Replacements in a nanobody modelled against a hemerythrin-like protein

The target was a hemerythrin-like domain-containing protein from Eubacteriales.

Target sequence: MIQWEKQYELGIKSIDDQHRRLIEITSDLSVLLTEAAYGEDIYDRMVEIIQALTNYTVYHFKFEEELFEKLNFEFKEKHILEHNNLIAEIEKLDLRAVDEDQITYGKKILKFLITWVFKHISGSDVLYRDLFIENGIA

Starting nanobody, numbered sequentially rather than by an antibody scheme: EVQLVESGGGLVQTGDSLRLSCAASGSLVNYLAMAWFRQAPGKQRELVARVSSEGDTEYADFAKVRFTISRDTAKQTVYLQMSSLRPEDTAVYYCAVQVDDDYYWGQGTQVTVSS

Computed backbone of the complex, before any changes:
């Protein structure tokens, strides 16, 4: 089951709330795929979830990038590049392939999103944790 | 912060068995492939075994007969059962989570097999 867990916390409420929301949207796709296994047509709802994820990811990355600039985060250029690369990968998702097999394609998208969320929360964002805390970001 | 914690290493004799465990802190790893690697002194780190999120396994040639990888998704844990251990199995064994083409590593656990 995909859900928010204490181990994902960085200790910065604004960031943790936003990471929680990203995980919740990813979980919505996981739940939707369970419904497809029972024969439900999930295409429109899957498109809606992917759009919600895209929009929230852009919001979240903009929030982080503004803080990177304000605080002159040492690795800001690398993180912005990683952010741009992740957005580009989301935009390449071919939802037209869903028509043939919603479960198979949906599971591919889910695996991609889980991998992406894992990299973001566990890898990239740990690097700015101490800087943000030292500068009072809440 | 997601962590990988290996355990079960130690000093054993040729012919002994050991079971290594790797516990991950977080359920997202259940959707990712996990693996064991090892690194002997003076050598490069090498794959021992990998298990996909669906339970499919892959083994290095040296491990196919003597080692078994398994996972317990309820515990976010991957295991390596090693049998008929030989001195050449002496290495630091690393647990890993596969993320795209990269691996996220644990700290490693030492296995030493004496003659």
């Amino acid at each position: 089951m995909i859900q928010w867990e204490k181990q994902y916390e960085l200790g910065i409420k604004s960031i943790d709330d936003q990471h929680r929301r990203l995980i919740e949207i990813t979980s919505d796709l996981s739940v939707l795929l369970t419904e497809a296994a029972y024969g439900e047509d999930i295409y429109d709802r899957m498109v809606e979830i992917i759009q919600a994820l895209t929009n929230y990811t852009v919001y979240h990355f903009k929030f982080e990038e503004e803080l990177f600039e304000k605080l002159n985060f040492e690795f800001k250029e690398k993180h912005i590049l990683e952010h741009n690369n992740l957005i580009a990968e989301i935009e390449k998702l071919d939802l037209r392939a869903v028509d043939e097999d919603q479960i198979t394609y949906g599971k591919k998208i889910l695996k991609f999103l889980i991998t992406w969320v894992f990299k973001h929360i566990s890898g990239s964002d740990v690097l700015y944790r101490d800087l943000f805390i030292e500068n009072g970001i809440a | 912060e997601v962590q990988l914690v290996e355990s079960g290493g130690g000093l054993v004799q040729t012919g002994d068995s050991l079971r290594l465990s790797c516990a991950a802190s977080g359920s997202l790893v259940n959707y990712l492939a996990m693996a064991w690697f090892r690194q002997a002194p003076g050598k490069q780190r090498e794959l021992v075994a990998r298990v996909s999120s669906e339970g499919d396994t892959e083994y290095a040639d040296f491990a196919k007969v003597r080692f078994t990888i398994s996972r317990d998704t309820a515990k976010q844990t991957v295991y390596l059962q090693m049998s008929s251990l030989r001195p050449e199995d002496t290495a630091v064994y690393y647990c890993a989570v596969q993320v795209d083409d990269d691996y996220y590593w644990g700290q490693g656990t030492q296995v030493t097999v004496s003659s």

All structures and binding outcomes below came from prediction, and none was measured.

(1) With the paired replacements Y31I and V99A, computed binding went down sharply from the starting design. In the nanobody's CDR1, Tyr31 had hydrogen-bonded to the backbone of target Met1 and rested against Ile2 and Ile114, while Val99 in CDR3 had touched target Phe118 and Lys119. The mutant could not be placed reliably. Both side chains shrank, probably leaving less surface for packing, but their effects could not be separated.

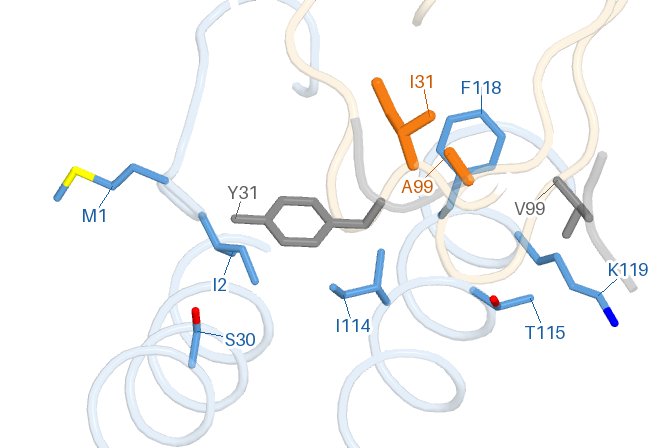
Y31I and V99A laid onto the earlier design's pose near target Met1, Ile2, Ile114, Phe118 and Lys119, with old side chains gray, new ones orange and target residues blue. Here and below, any dashes link polar atoms that lie close in one sampled model; the text follows the consensus of the predictions, so the two can differ.

(2) The single mutant Y31R was expected to be a weaker binder than the starting design. No dependable pose emerged to show where the arginine lay. A flexible, charged side chain was presumably a poor substitute for an aromatic ring beside the nonpolar Ile2 and Ile114 of the target.

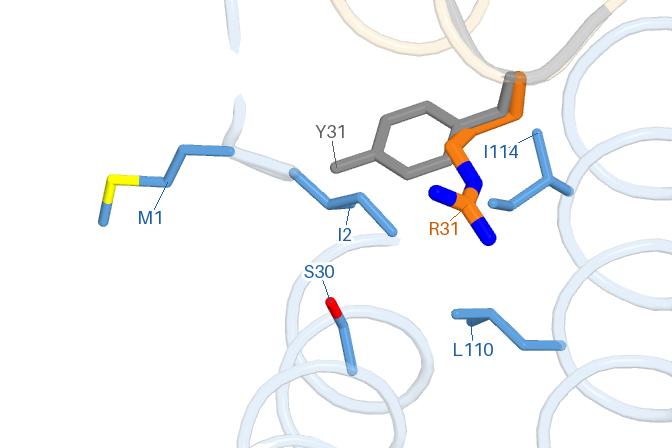
Y31R laid onto the earlier design's pose, beside target Met1, Ile2, Leu110 and Ile114.

(3) Q98E, in CDR3, left computed binding essentially unchanged. Neither glutamine nor glutamate made a persistent contact with the target, which probably explained why the added charge mattered so little. The replacement was not kept.

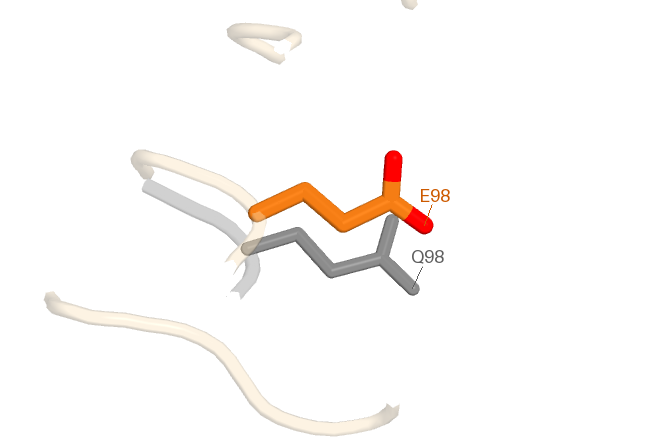
Q98E, with no target residue close enough to be drawn.

(4) Together, the CDR1 replacements S27N and L28M were far inferior by the score. Ser27 had formed hydrogen bonds to target Glu5 and the backbone of Met1. Leu28 had lain against target Tyr8 and Phe118, with its own backbone hydrogen-bonded to Tyr8. Longer side chains may have disturbed this close fit, although the mutant's placement was uncertain and neither replacement could be blamed individually.

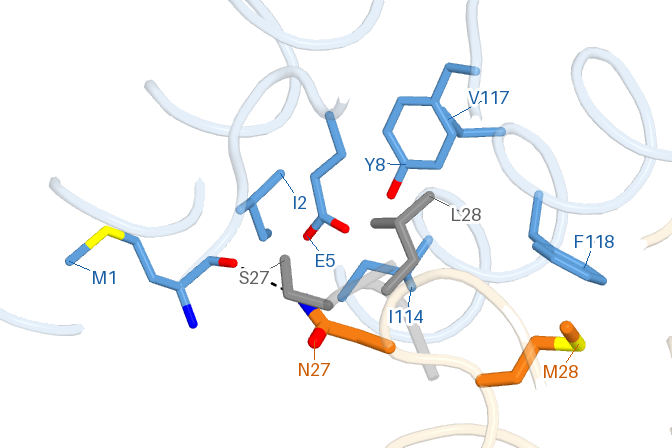
S27N and L28M with target Met1, Glu5, Tyr8 and Phe118.

(5) Combining S27T with Y31G was computed to be highly unfavorable, and the model settled on no clear binding mode. Threonine retained a hydroxyl but added a branch where Ser27 had met target Met1 and Glu5. Glycine removed the entire ring that had covered target Ile2 and Ile114. That loss was a plausible cause, but a contribution from threonine could not be excluded.

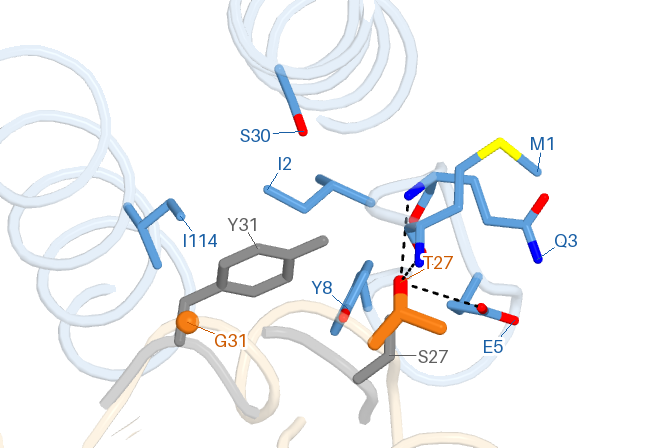
S27T and Y31G with target Met1, Ile2, Glu5 and Ile114.

(6) The mutant carrying L28F and Y104S was expected to be a much weaker binder. Leu28 in CDR1 and Tyr104 in CDR3 had both leaned on target Phe118, so one neighbor of that ring grew while another became small and polar. The complex was too uncertain to show new contacts, and either replacement could have been responsible.

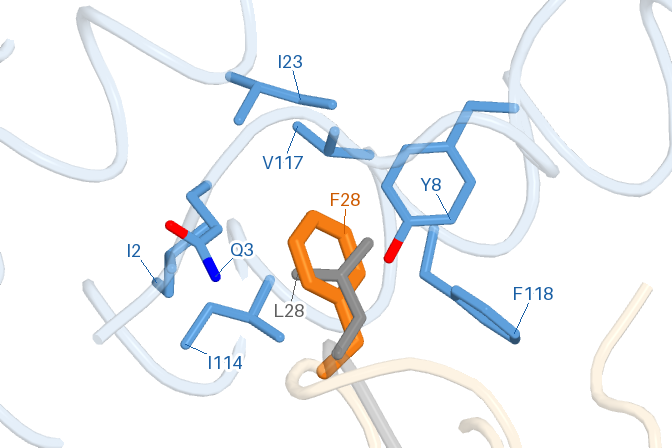
L28F among target Ile2, Tyr8, Ile23, Val117 and Phe118.

(7) S27G made no appreciable difference to computed binding. Glycine gave up the serine side chain's hydrogen bonds to target Met1 and Glu5 but preserved the bond from its own backbone to Glu5. This suggested that the main chain mattered more here than the hydroxyl. The starting design remained the current lead.

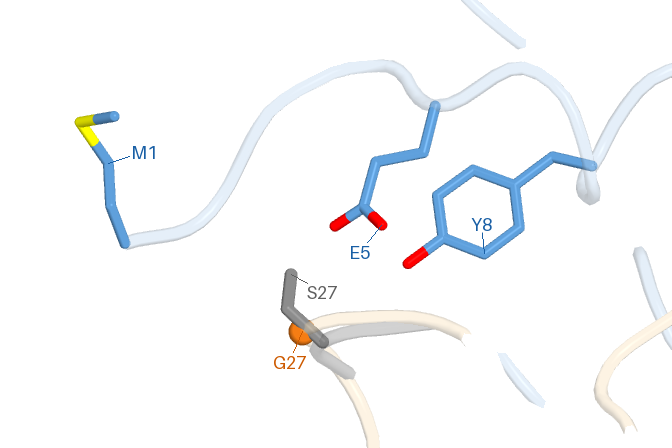
S27G beside target Met1, Glu5 and Tyr8.

(8) Computed binding went down with S27D, for which no trustworthy pose was obtained. Aspartate introduced a negative charge where serine had hydrogen-bonded to target Glu5. Because glycine had been tolerated, repulsion between the two carboxylates, or simple crowding, was a likelier explanation than loss of the hydroxyl.

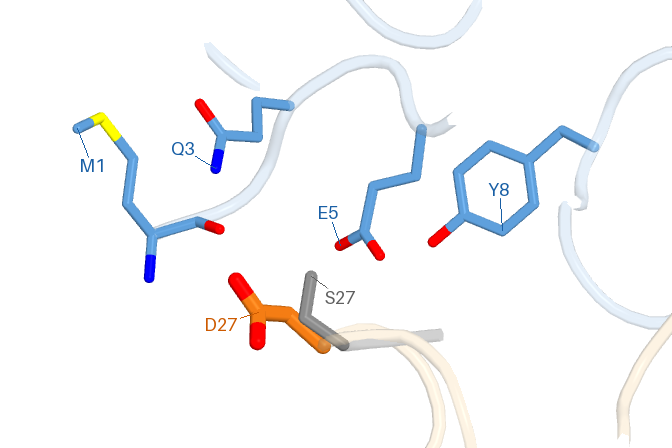
S27D beside target Met1, Gln3, Glu5 and Tyr8.

(9) L32F, in CDR1, was superior by the score and became the current lead. Leucine had reached target Thr115 and Phe118, and phenylalanine kept both while extending along the same helix to Lys111 and Ile114. The broader packing apparently outweighed losses elsewhere: the hydrogen bonds from nanobody Glu1 to target Gln7 and from nanobody Ser27 to target Met1, and the contact of nanobody Val2 with target Tyr8.

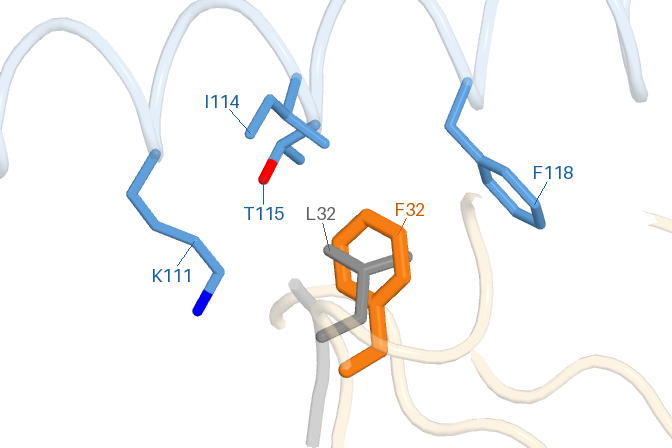
L32F with target Lys111, Ile114, Thr115 and Phe118.

(10) Introduced into the Phe32 lead, D100G was computed to be unfavorable. Asp100 in CDR3 had lain against target Lys119 and formed a salt bridge with it, whereas glycine had no lasting contact with the target. The decline may have reflected the missing charge pair, a more flexible loop, or both.

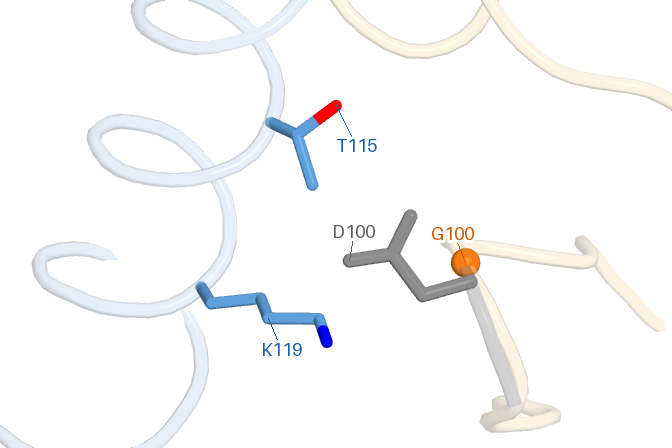
D100G near target Thr115 and Lys119.

(11) F32V sent computed binding down steeply. Where phenylalanine had spanned target Lys111, Ile114, Thr115 and Phe118, valine only grazed Phe118. New contacts appeared elsewhere, including a salt bridge from nanobody Glu54 to target Lys111, but did not compensate. Taken with the leucine result, this implied that position 32 needed a large side chain to reach the helix, and Phe32 stayed.

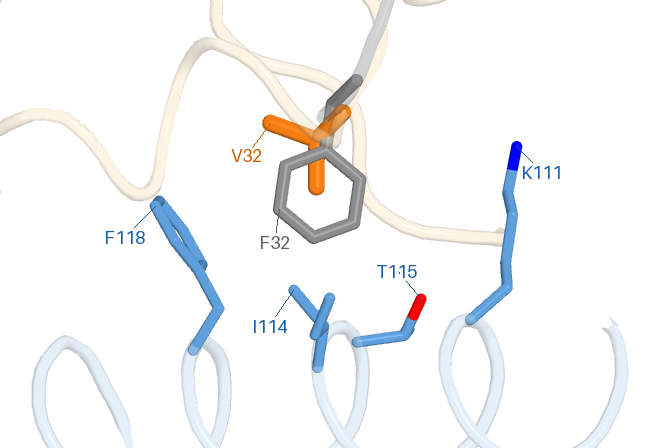
F32V with target Lys111, Ile114, Thr115 and Phe118.

(12) The Y104L mutant was expected to be a stronger binder and took over as the current lead. Like tyrosine, leucine contacted target Phe118, so the differences lay elsewhere. Framework Glu1 gained backbone-to-backbone hydrogen bonds with target Gln7 and Glu9, and framework Val2 reached target Ser122, although Phe32 no longer touched target Lys111. The smaller side chain may have allowed the nanobody's N terminus to settle closer to the target.

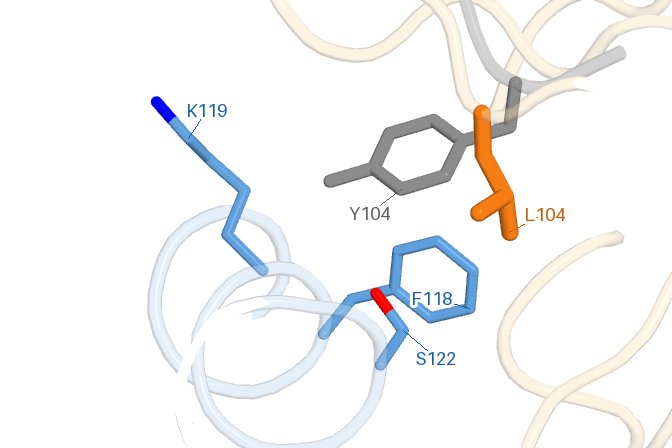
Y104L near target Phe118, Lys119 and Ser122.

(13) L28F, now made alone in the lead carrying Phe32 and Leu104, was markedly inferior by the score. Leucine had fitted against target Tyr8 and Phe118 while hydrogen-bonding to Tyr8 through its backbone, and the mutant had no well-defined placement. The space beside those two rings was probably too tight for another, so Leu28 was retained.

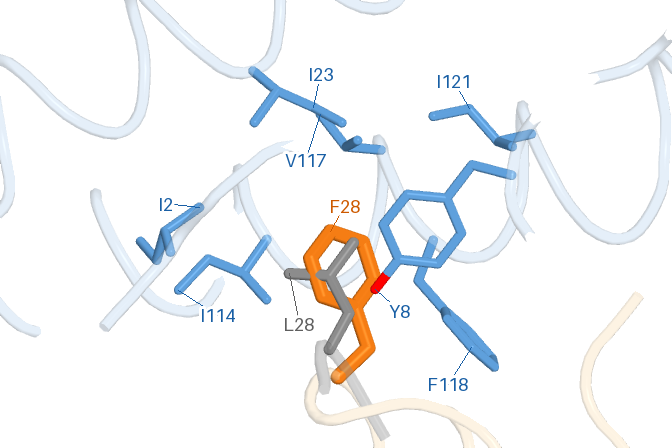
L28F among target Tyr8, Ile23, Val117, Phe118 and Ile121.

(14) Computed binding went up with Y31W and D102W, and both entered the current lead. Trp31 lacked tyrosine's hydrogen bond to target Met1, but kept the contacts with Ile2 and Ile114 and a backbone hydrogen bond to Lys111, and added packing against Leu110 and Lys111. In CDR3, Asp102 had made no stable contact, whereas Trp102 lay across target Phe118, Lys119, Ser122 and Gly123. The salt bridge from nanobody Asp100 to target Lys119 was lost. Wider coverage of the helix plausibly outweighed that loss, though neither tryptophan could be credited separately.

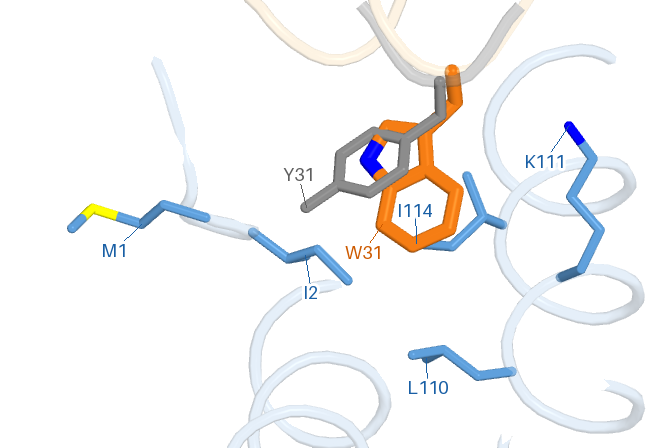
Y31W with target Met1, Ile2, Leu110, Lys111 and Ile114.

(15) The reversion L104Y was computed to be strongly unfavorable and was discarded. Leu104 had only brushed target Phe118 and Ser122, while tyrosine packed against both, and the Asp100 salt bridge returned. However, nanobody Trp102, Trp31 and Val2 lost their packing against target Phe118, Lys111 and Tyr8, respectively. Tyrosine seemed to compete with its neighbors for room, improving its own contacts at their expense.

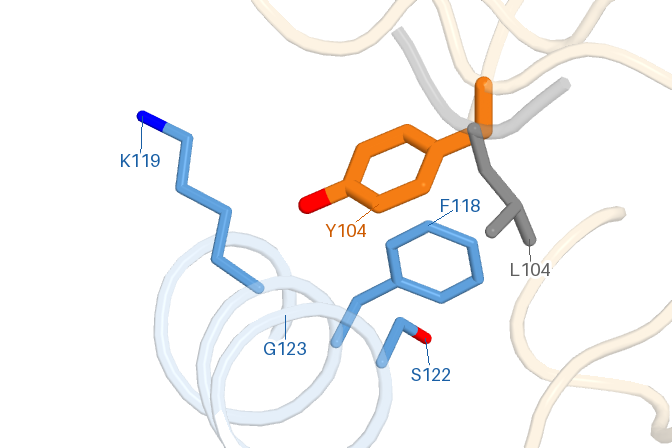
L104Y near target Phe118, Lys119, Ser122 and Gly123.

(16) V99I gave a mutant expected to be a weaker binder than the current lead. Isoleucine touched target Phe118 and Lys119 just as valine had, but nanobody Val97 and Trp102 both lost contact with Phe118. One extra carbon may have been enough to push these CDR3 neighbors away from the ring.

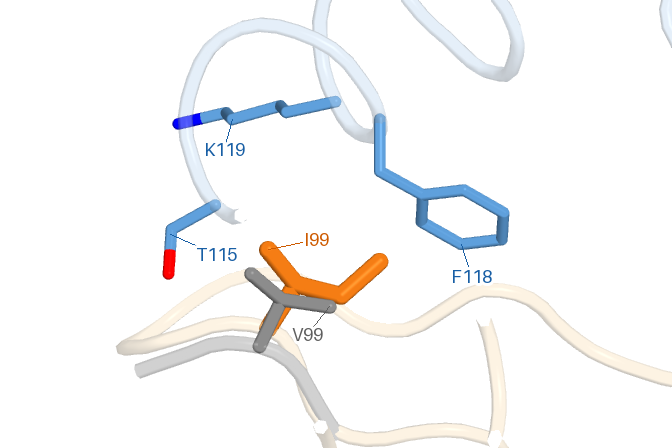
V99I near target Thr115, Phe118 and Lys119.

The best design overall was mutant 14, which carried Y31W, L32F, D102W and Y104L. It was far superior to the starting nanobody by the score, and its interface was predicted with confidence.

Final sequence: EVQLVESGGGLVQTGDSLRLSCAASGSLVNWFAMAWFRQAPGKQRELVARVSSEGDTEYADFAKVRFTISRDTAKQTVYLQMSSLRPEDTAVYYCAVQVDDWYLWGQGTQVTVSS

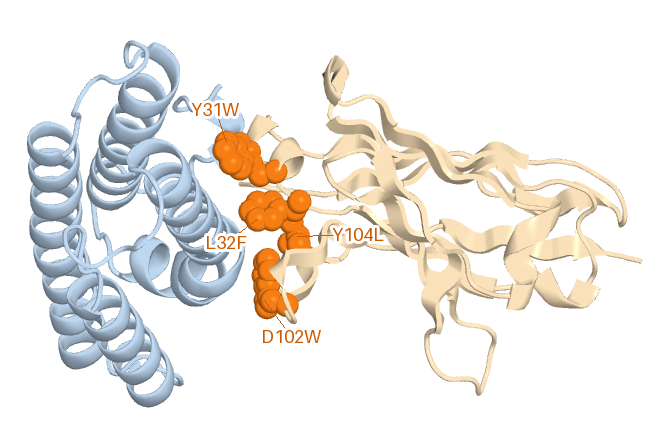
The whole final complex, with the target pale blue, the nanobody pale orange and the side chains that differ from the start shown as orange spheres.

Overall, the predictions favored a binder that surrounded target Phe118 with nonpolar side chains, here Val2, Leu28, Val29, Phe32, Val97, Val99 and Trp102. Large aromatic residues suited the helical surface from target Leu110 to Gly123, with phenylalanine preferred at nanobody position 32 and tryptophans at 31 and 102 favored as a pair. Where space appeared tighter, more compact aliphatic residues were preferred: leucine over phenylalanine at 28, valine over isoleucine at 99, and leucine over tyrosine at 104.

The favored polar contacts came largely from the nanobody's backbone, with Glu1, Ser27 and Leu28 engaging target Glu5, Gln7, Tyr8 and Glu9. Position 27 accepted serine or glycine, and aspartate was preferred to glycine at 100 when tested, although the final design lacked its salt bridge. The predictions argued against aspartate at 27, arginine at 31, a side chain as short as valine at 32, and added bulk that displaced neighboring residues from target Phe118.